# A minibinder on a protein's hydrophobic loop

The surface covered by this binder centred on a loop of methionine, phenylalanine, leucine and proline residues, flanked by strands and a neighbouring loop. It belonged to the target, a 4-fold beta flower domain-containing protein. The binder was a 94-residue minibinder that met it with two strands, two helices and their adjoining loops.

Target sequence: MVEYIFKTNGIYFGFIHDNSLFSRDGIYLGWIETRFVWDSNGHFRGEIKEFGGYKFILRNMFLFPPLPKIPSVRPPSPPIPPPVSNIPPIIIPVGFKDAFNGN

Starting binder sequence: MYFLEYEDLNGEIQVMSIDEQLDRKKKQFEENPEDGEAFESKEDLVEMIKQNAKVLDEDGNEVEDENGKVSEILLAYVEKYEKDEEFRKLFFKQ

All structures and binding outcomes described here were computed predictions, not measurements. Each variant was made from the running best, initially the starting design, and compared with it. Substitutions were always in the binder.

## The helices around the target's Phe62

Carrying lysine 25 to histidine, the design was predicted to be a stronger binder than the starting one. In the binder's first helix, Lys25 had hydrogen bonded to the backbone of the target's Met61, Phe62 and Leu63 while lying against Phe62 and Phe64. His25 still touched both phenylalanines but kept only the bond to Phe62, and the binder's Asp35 came to rest on the target's Met61. A ring may have suited these aromatic neighbours better than a flexible, charged chain, even at the cost of hydrogen bonds. His25 was carried forward.

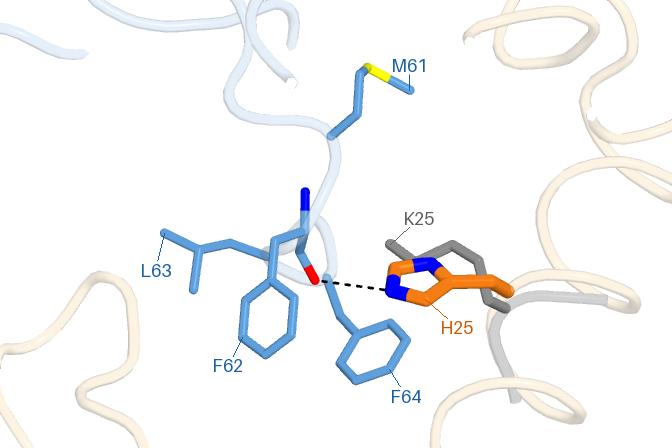
Lysine 25 to histidine, with the old side chain in gray, the new one in orange and the target's Met61, Phe62, Leu63 and Phe64 in blue. In every panel, a dashed line is a polar contact in that particular model; the text counts only contacts that most of the models share.

The predicted effect of methionine 48 to aspartate on binding, judged against the running best, was a large reduction. Met48, in the second helix, had nestled against the target's Met61, Phe62 and Gly95. The variant could not be placed reliably on the target, so its contacts were unknown. Burying a short, charged side chain among nonpolar groups is costly, which probably explained the result.

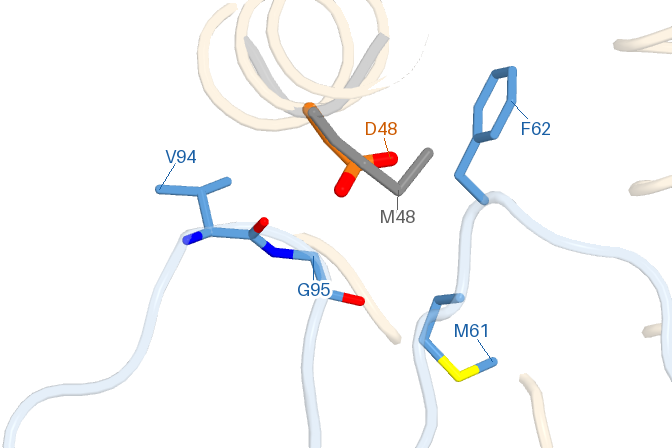
Methionine 48 to aspartate, overlaid on the earlier design's pose, with the target's Met61, Phe62, Val94 and Gly95.

Histidine 25 to arginine, together with aspartate 44 to alanine, greatly weakened predicted binding. The binder's His25 had sat against the target's Phe62 and Phe64, whereas Asp44 in the second helix had only grazed the target's Val94. No dependable complex emerged. Putting a long cation back at position 25 was a plausible cause, though the alanine could have contributed.

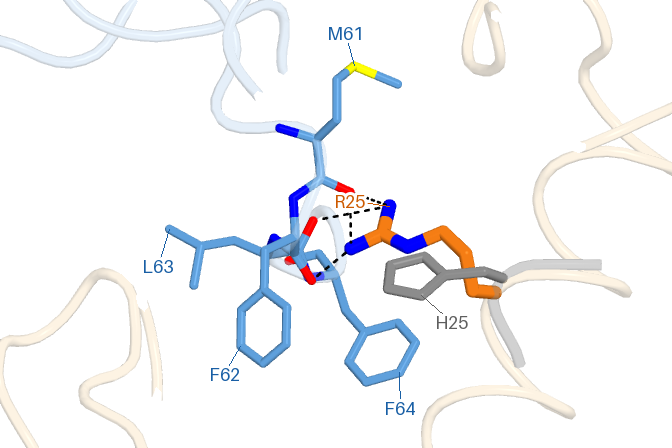
Histidine 25 to arginine, beside the target's Met61, Phe62, Leu63 and Phe64.

Once leucine 4 to aspartate, aspartate 35 to glycine and glycine 36 to aspartate were made, the binder was expected to grip far more loosely than the running best. Leu4, on the first strand, had touched the target's Phe62. In a binder loop, Asp35 had formed a salt bridge with the target's Arg59, while Gly36 had no consistent partner. The new arrangement was uncertain, but either placing a charge near Phe62 or removing the acid that met Arg59 could have been harmful.

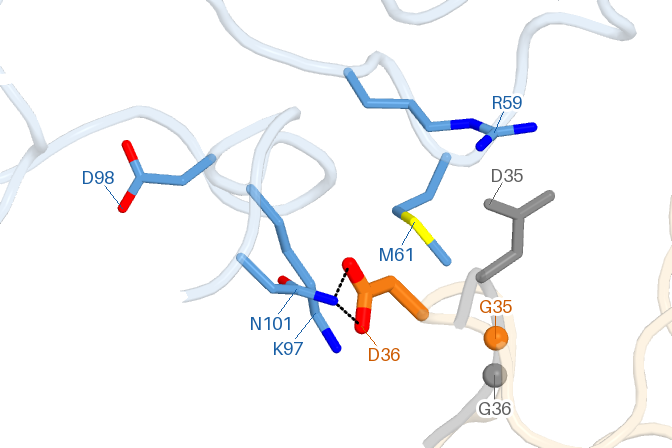
Aspartate 35 to glycine and glycine 36 to aspartate, near the target's Arg59, Met61 and Lys97.

With glutamine 51 to tryptophan and asparagine 52 to phenylalanine, the design was predicted to be a much weaker binder than the running best. At this end of the second helix, Gln51 had brushed the target's Pro93 and Val94, and Asn52 had hydrogen bonded to the target's Asn60 while touching Phe62. Trp51 now leaned on Pro93, and Phe52 spread across the target's Asn60, Phe62, Gly95 and Phe96. The added packing apparently did not repay the lost hydrogen bond or the cost of fitting in the rings.

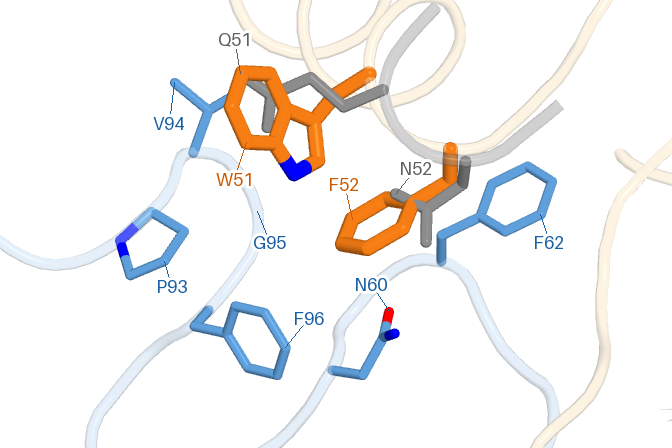
Glutamine 51 to tryptophan and asparagine 52 to phenylalanine, with the target's Asn60, Phe62 and Pro93 through Phe96.

The computed effect of methionine 48 to tryptophan was a steep fall in binding, and no trustworthy placement was found. Tryptophan is hydrophobic too, but broad and rigid. The space beside the target's Met61, Phe62 and Gly95 seemed to demand the right shape as well as nonpolar character.

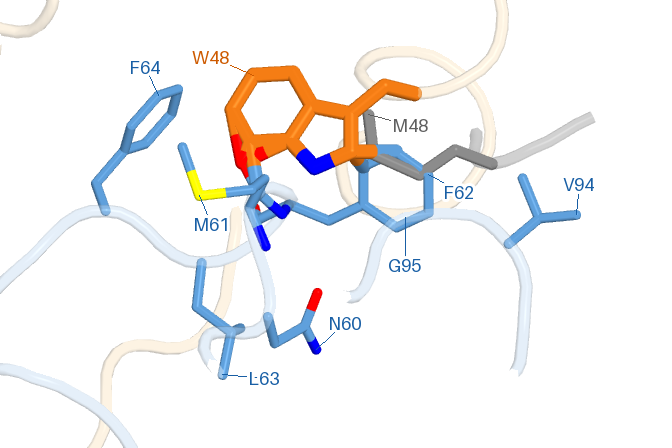
Methionine 48 to tryptophan, among the target's Asn60 through Phe64, Val94 and Gly95.

Aspartate 44 to glutamate, paired with methionine 48 to glutamine, sharply weakened modelled binding. The first substitution lengthened an acid at the fringe of the interface, near the target's Val94. The second roughly preserved methionine's length but offered a polar amide to the target's Met61 and Phe62. That polarity was the likelier culprit, although the substitutions were not separated and the binder's position was unresolved. The running best still differed from the start only by His25.

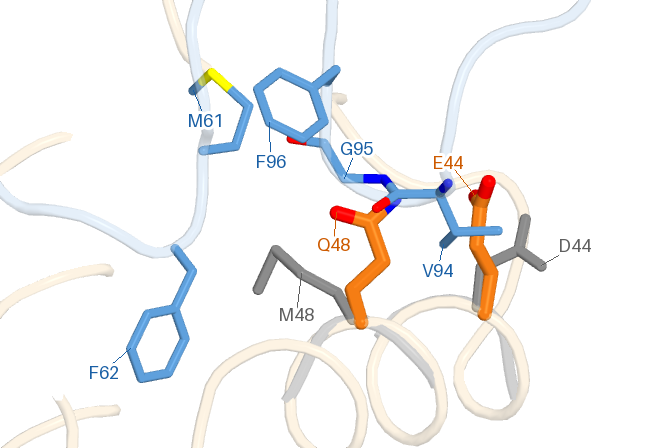
Aspartate 44 to glutamate and methionine 48 to glutamine, superimposed on the earlier design's pose, with the target's Met61, Phe62, Val94 and Gly95.

## The target's Phe64 and the binder's strands

Once glutamine 21 to tryptophan and aspartate 35 to glutamate were made, the binder was predicted to hold the target more tightly than the running best did. In the first helix, Trp21 did what glutamine had done, hydrogen bonding to the backbone of the target's Phe62 and lying against Phe62 and Phe64. Glu35 preserved the salt bridge to the target's Arg59, and the binder's Ala53 picked up contact with Phe62. Tryptophan combines a hydrogen bond donor with a wide aromatic face, which may have helped, but neither substitution was tested alone. Both were carried forward.

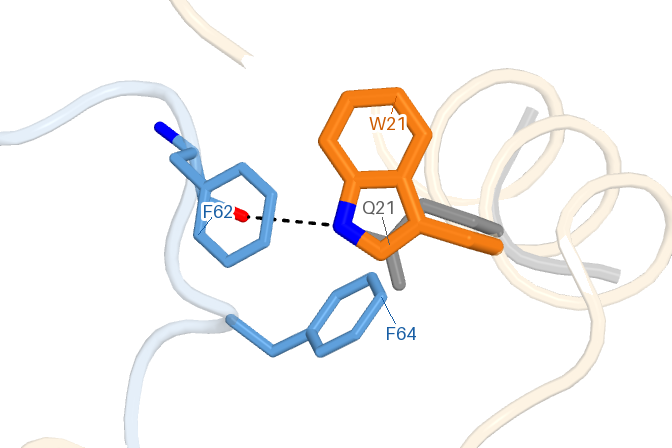
Glutamine 21 to tryptophan, next to the target's Phe62 and Phe64.

Carrying methionine 16 to tyrosine, the design was predicted to bind about as well as the running best. Either side chain reached from the second strand to the target's Phe64, although with tyrosine the binder's Trp21 lost its hydrogen bond to the target's Phe62. Another ring brought no evident advantage here, and Met16 stayed.

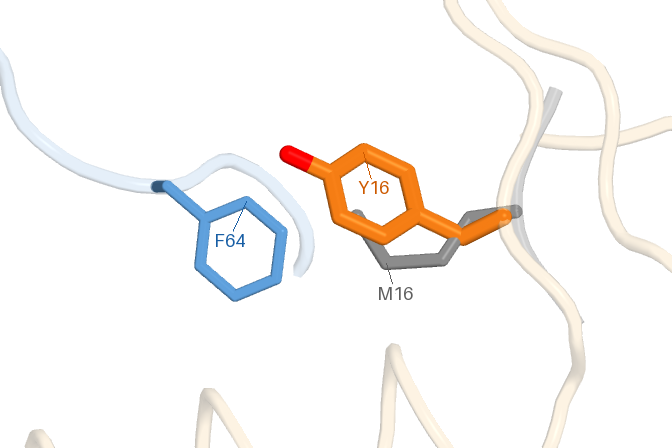
Methionine 16 to tyrosine, with the target's Phe64.

The combined effect of leucine 4 to phenylalanine, glutamate 7 to valine and leucine 9 to glutamate was a reduction in predicted binding. Little changed on the first strand, where position 4 still met the target's Phe62 and position 7 still skimmed its Leu63. In the following loop, however, Leu9 had made a backbone hydrogen bond to the target's Arg35 and contacted its Phe36, Phe44, Glu47, Leu63 and Pro66. Glu9 retained only Pro66. An acid probably fitted poorly on a largely nonpolar patch that already held a glutamate, though the other substitutions may have shared the blame.

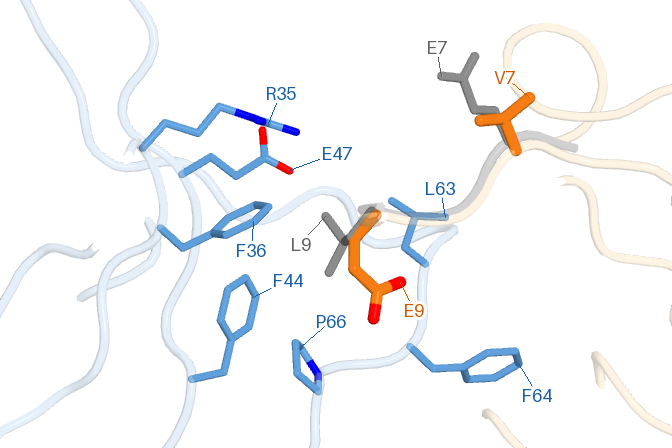
Leucine 9 to glutamate and glutamate 7 to valine, facing the target's Arg35, Phe36, Phe44, Glu47, Leu63 and Pro66.

## Along the target's loop from Met61 to Pro66

Histidine 25 to tryptophan, glutamate 35 to aspartate and leucine 45 to isoleucine together improved predicted binding. In the running best, His25 had touched the target's Phe64 and hydrogen bonded to its Phe62 backbone. Trp25 kept that bond and covered Met61, Phe62, Leu63 and Phe64, although the binder's Trp21 gave up its own bond to Phe62. The restored Asp35 maintained the salt bridge with the target's Arg59, and position 45 in the second helix had no lasting target contact in either form. Wider coverage of the loop was the most plausible explanation, though it was not isolated. All three substitutions entered the running best.

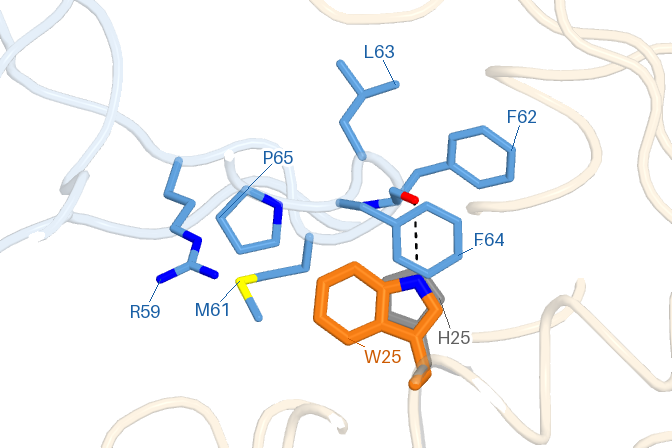
Histidine 25 to tryptophan, with the target's Arg59 and Met61 through Pro65.

After arginine 24 to lysine, phenylalanine 39 to methionine and isoleucine 49 to valine, the binder was expected to grip more loosely than the running best. Lys24 still met the target's Phe64, and Val49 its Phe62. In the loop between the binder's helices, Phe39 had rested on the target's Met61, whereas Met39 touched its Gly95 instead. The binder's Phe29 also lost hold of Met61, so uncovering that methionine may have been part of the cost.

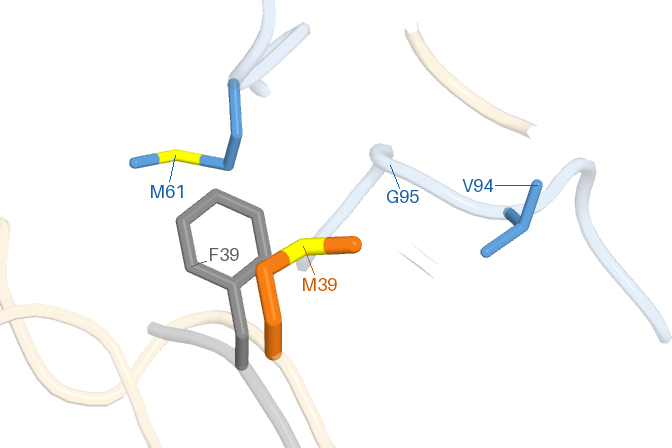
Phenylalanine 39 to methionine, near the target's Met61, Val94 and Gly95.

Bearing leucine 9 to phenylalanine, isoleucine 49 to valine and asparagine 52 to aspartate, the design was modelled as a weaker binder than the running best. Phe9 stayed on the target's Phe36 and Phe44, but exchanged Leu63 for Pro66 and lost the backbone bond to Arg35. Val49 and Asp52 both remained against the target's Phe62, yet Asp52 lacked the hydrogen bond to Asn60. The binder's Leu4 and Tyr6 also slipped off the target's Phe62 and Leu63, respectively. A new bond from the binder's Gln51 to the backbone of the target's Val94 seemingly could not offset these scattered losses.

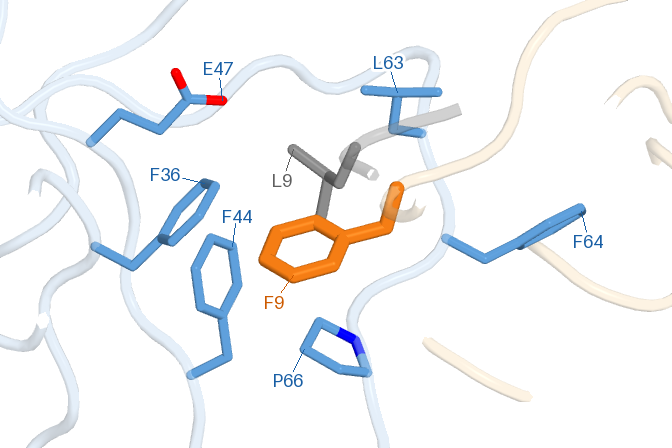
Leucine 9 to phenylalanine, with the target's Phe36, Phe44, Leu63 and Pro66.

Judged against the running best, the effect of arginine 24 to tryptophan was a drop in computed binding. From the first helix, Trp24 kept arginine's contact with the target's Phe64 and added Pro65, while the binder's Trp21 regained its bond to the target's Phe62. However, the binder's Trp25, Gln28 and Phe39 parted from the target's Leu63, Pro65 and Met61, respectively. The large ring appeared to win its contact at its neighbours' expense, and Arg24 was retained.

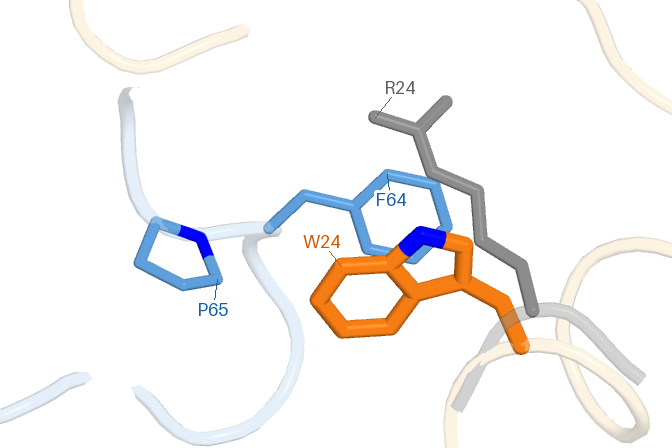
Arginine 24 to tryptophan, beside the target's Phe64 and Pro65.

Tryptophan 21 to tyrosine, tryptophan 25 to lysine and methionine 48 to phenylalanine severely weakened predicted binding. Tyr21 hydrogen bonded to the target's Phe62 backbone, and Lys25 recovered its original backbone bonds but no longer packed against the target's Met61 or Leu63. Phe48 added the target's Val94 to methionine's partners. Elsewhere, the binder's Glu34 gained a backbone bond to the target's Lys97, and its Asp35 touched Met61. Against this, the binder's Phe39 left Met61, its Asp44 left Val94, and its Asn52 lost the bond to the target's Asn60. As with the original lysine, plentiful hydrogen bonds seemed a poor substitute for close fit, though no single substitution could be blamed.

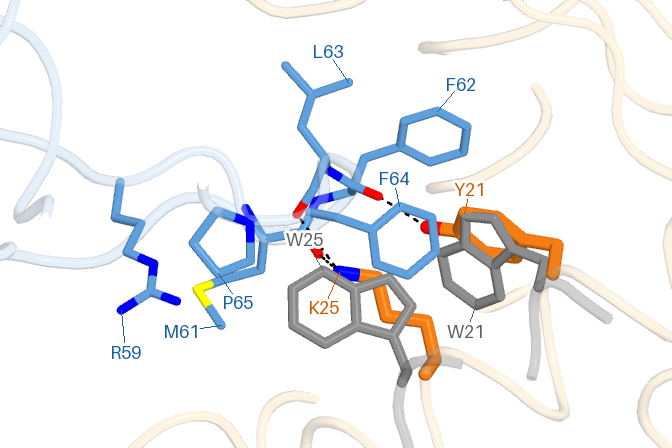
Tryptophan 25 to lysine and tryptophan 21 to tyrosine, along the target's Arg59 and Met61 through Pro65.

## Around the target's Arg59 and Leu63

Once aspartate 8 to isoleucine, aspartate 35 to tyrosine and asparagine 52 to tryptophan were in place, the binder was expected to hold on far more loosely than the running best. Asp8, on the first strand, had made only glancing contact with the target's Leu63. The other substitutions removed the side chains that had paired with the target's Arg59 and Asn60. Trading those polar partners for bulky rings was a reasonable explanation, but there was no reliable structure to confirm it.

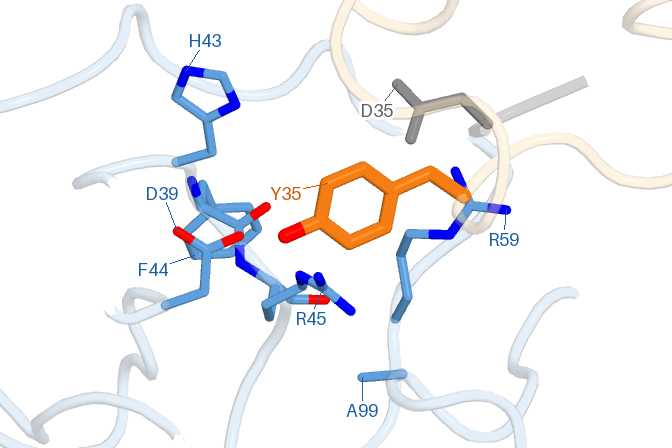
Aspartate 35 to tyrosine, with the target's Asp39, His43, Phe44, Arg45 and Arg59.

Carrying leucine 9 to tryptophan, tryptophan 21 to phenylalanine and arginine 24 to phenylalanine, the design was predicted to be a far weaker binder than the running best. Leu9 had fitted against the target's Phe36, Phe44 and Leu63, Trp21 against its Phe62 and Phe64, and Arg24 against Phe64. The variant settled into no convincing orientation. Earlier variants with rings at positions 9 and 24 had also fared worse, so crowding was a possible cause.

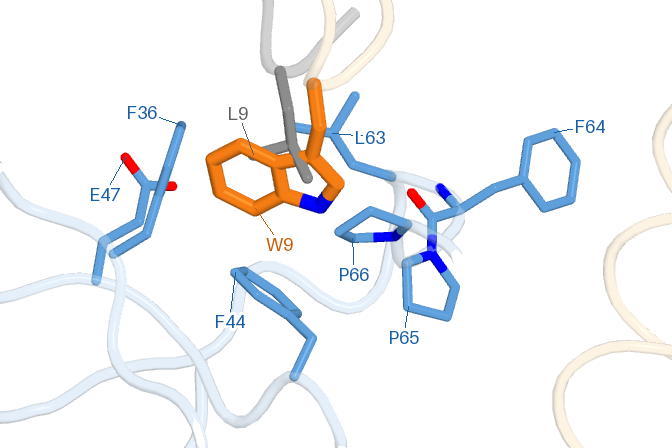
Leucine 9 to tryptophan, laid over the earlier design's pose, with the target's Phe36, Phe44, Glu47 and Leu63 through Pro66.

The predicted effect of aspartate 8 to valine was a large loss of binding. The binder's Asp8 had scarcely reached the target's Leu63, yet this substitution alone left the binder's placement in doubt. The contacts did not explain it. Aspartate may have supported the local shape that presented Leu9, which would also have put the earlier isoleucine at position 8 under suspicion.

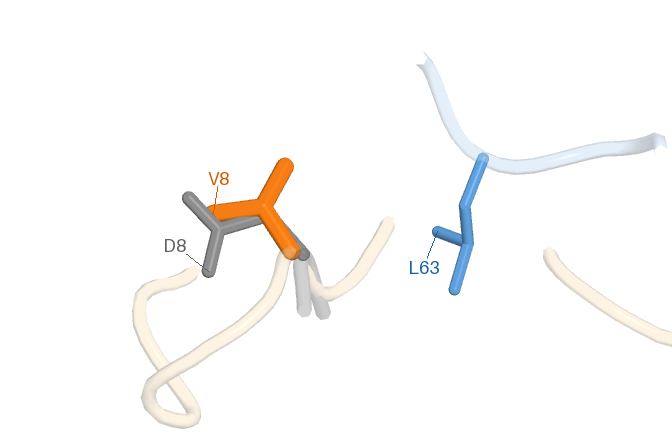
Aspartate 8 to valine, overlaid on the earlier design's pose, beside the target's Leu63.

## The interface as a whole

The best design overall carried glutamine 21 to tryptophan, lysine 25 to tryptophan and leucine 45 to isoleucine, with position 35 back at its original aspartate. It was predicted to bind far better than the starting design, and its interface was modelled with confidence.

Final binder sequence: MYFLEYEDLNGEIQVMSIDEWLDRWKKQFEENPEDGEAFESKEDIVEMIKQNAKVLDEDGNEVEDENGKVSEILLAYVEKYEKDEEFRKLFFKQ

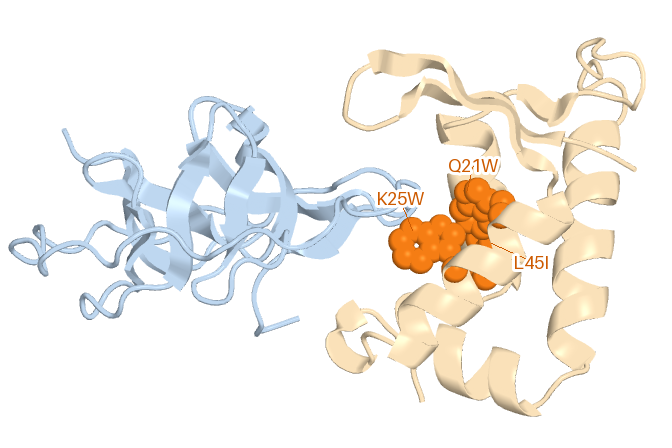
The whole final complex, with the target in pale blue, the binder in pale orange and the side chains that differ from the start as orange spheres.

The predictions favored a binder that closely wrapped the target's loop from Met61 to Phe64. On the binder, that meant tryptophans at positions 21 and 25, the latter also bonding to the loop's backbone, and a flexible, nonpolar methionine at 48, where every variant with a replacement fared far worse. Leu4, Phe39 and Ile49 helped complete the wrap, while Leu9 reached the target's Phe36 and Phe44. The favored designs also kept an acid at 35 for the target's Arg59 and asparagine at 52 for its Asn60, although the evidence for these supporting positions came from combined substitutions.

The predictions argued against acids at binder positions 4, 9 and 48, bulky rings at 9, 24, 48 and 52, and branched nonpolar replacements for Asp8, with single substitutions giving the clearest warnings at 8, 24 and 48. They favored added aromatic surface where it lay along the target's loop and left the neighbouring packing intact.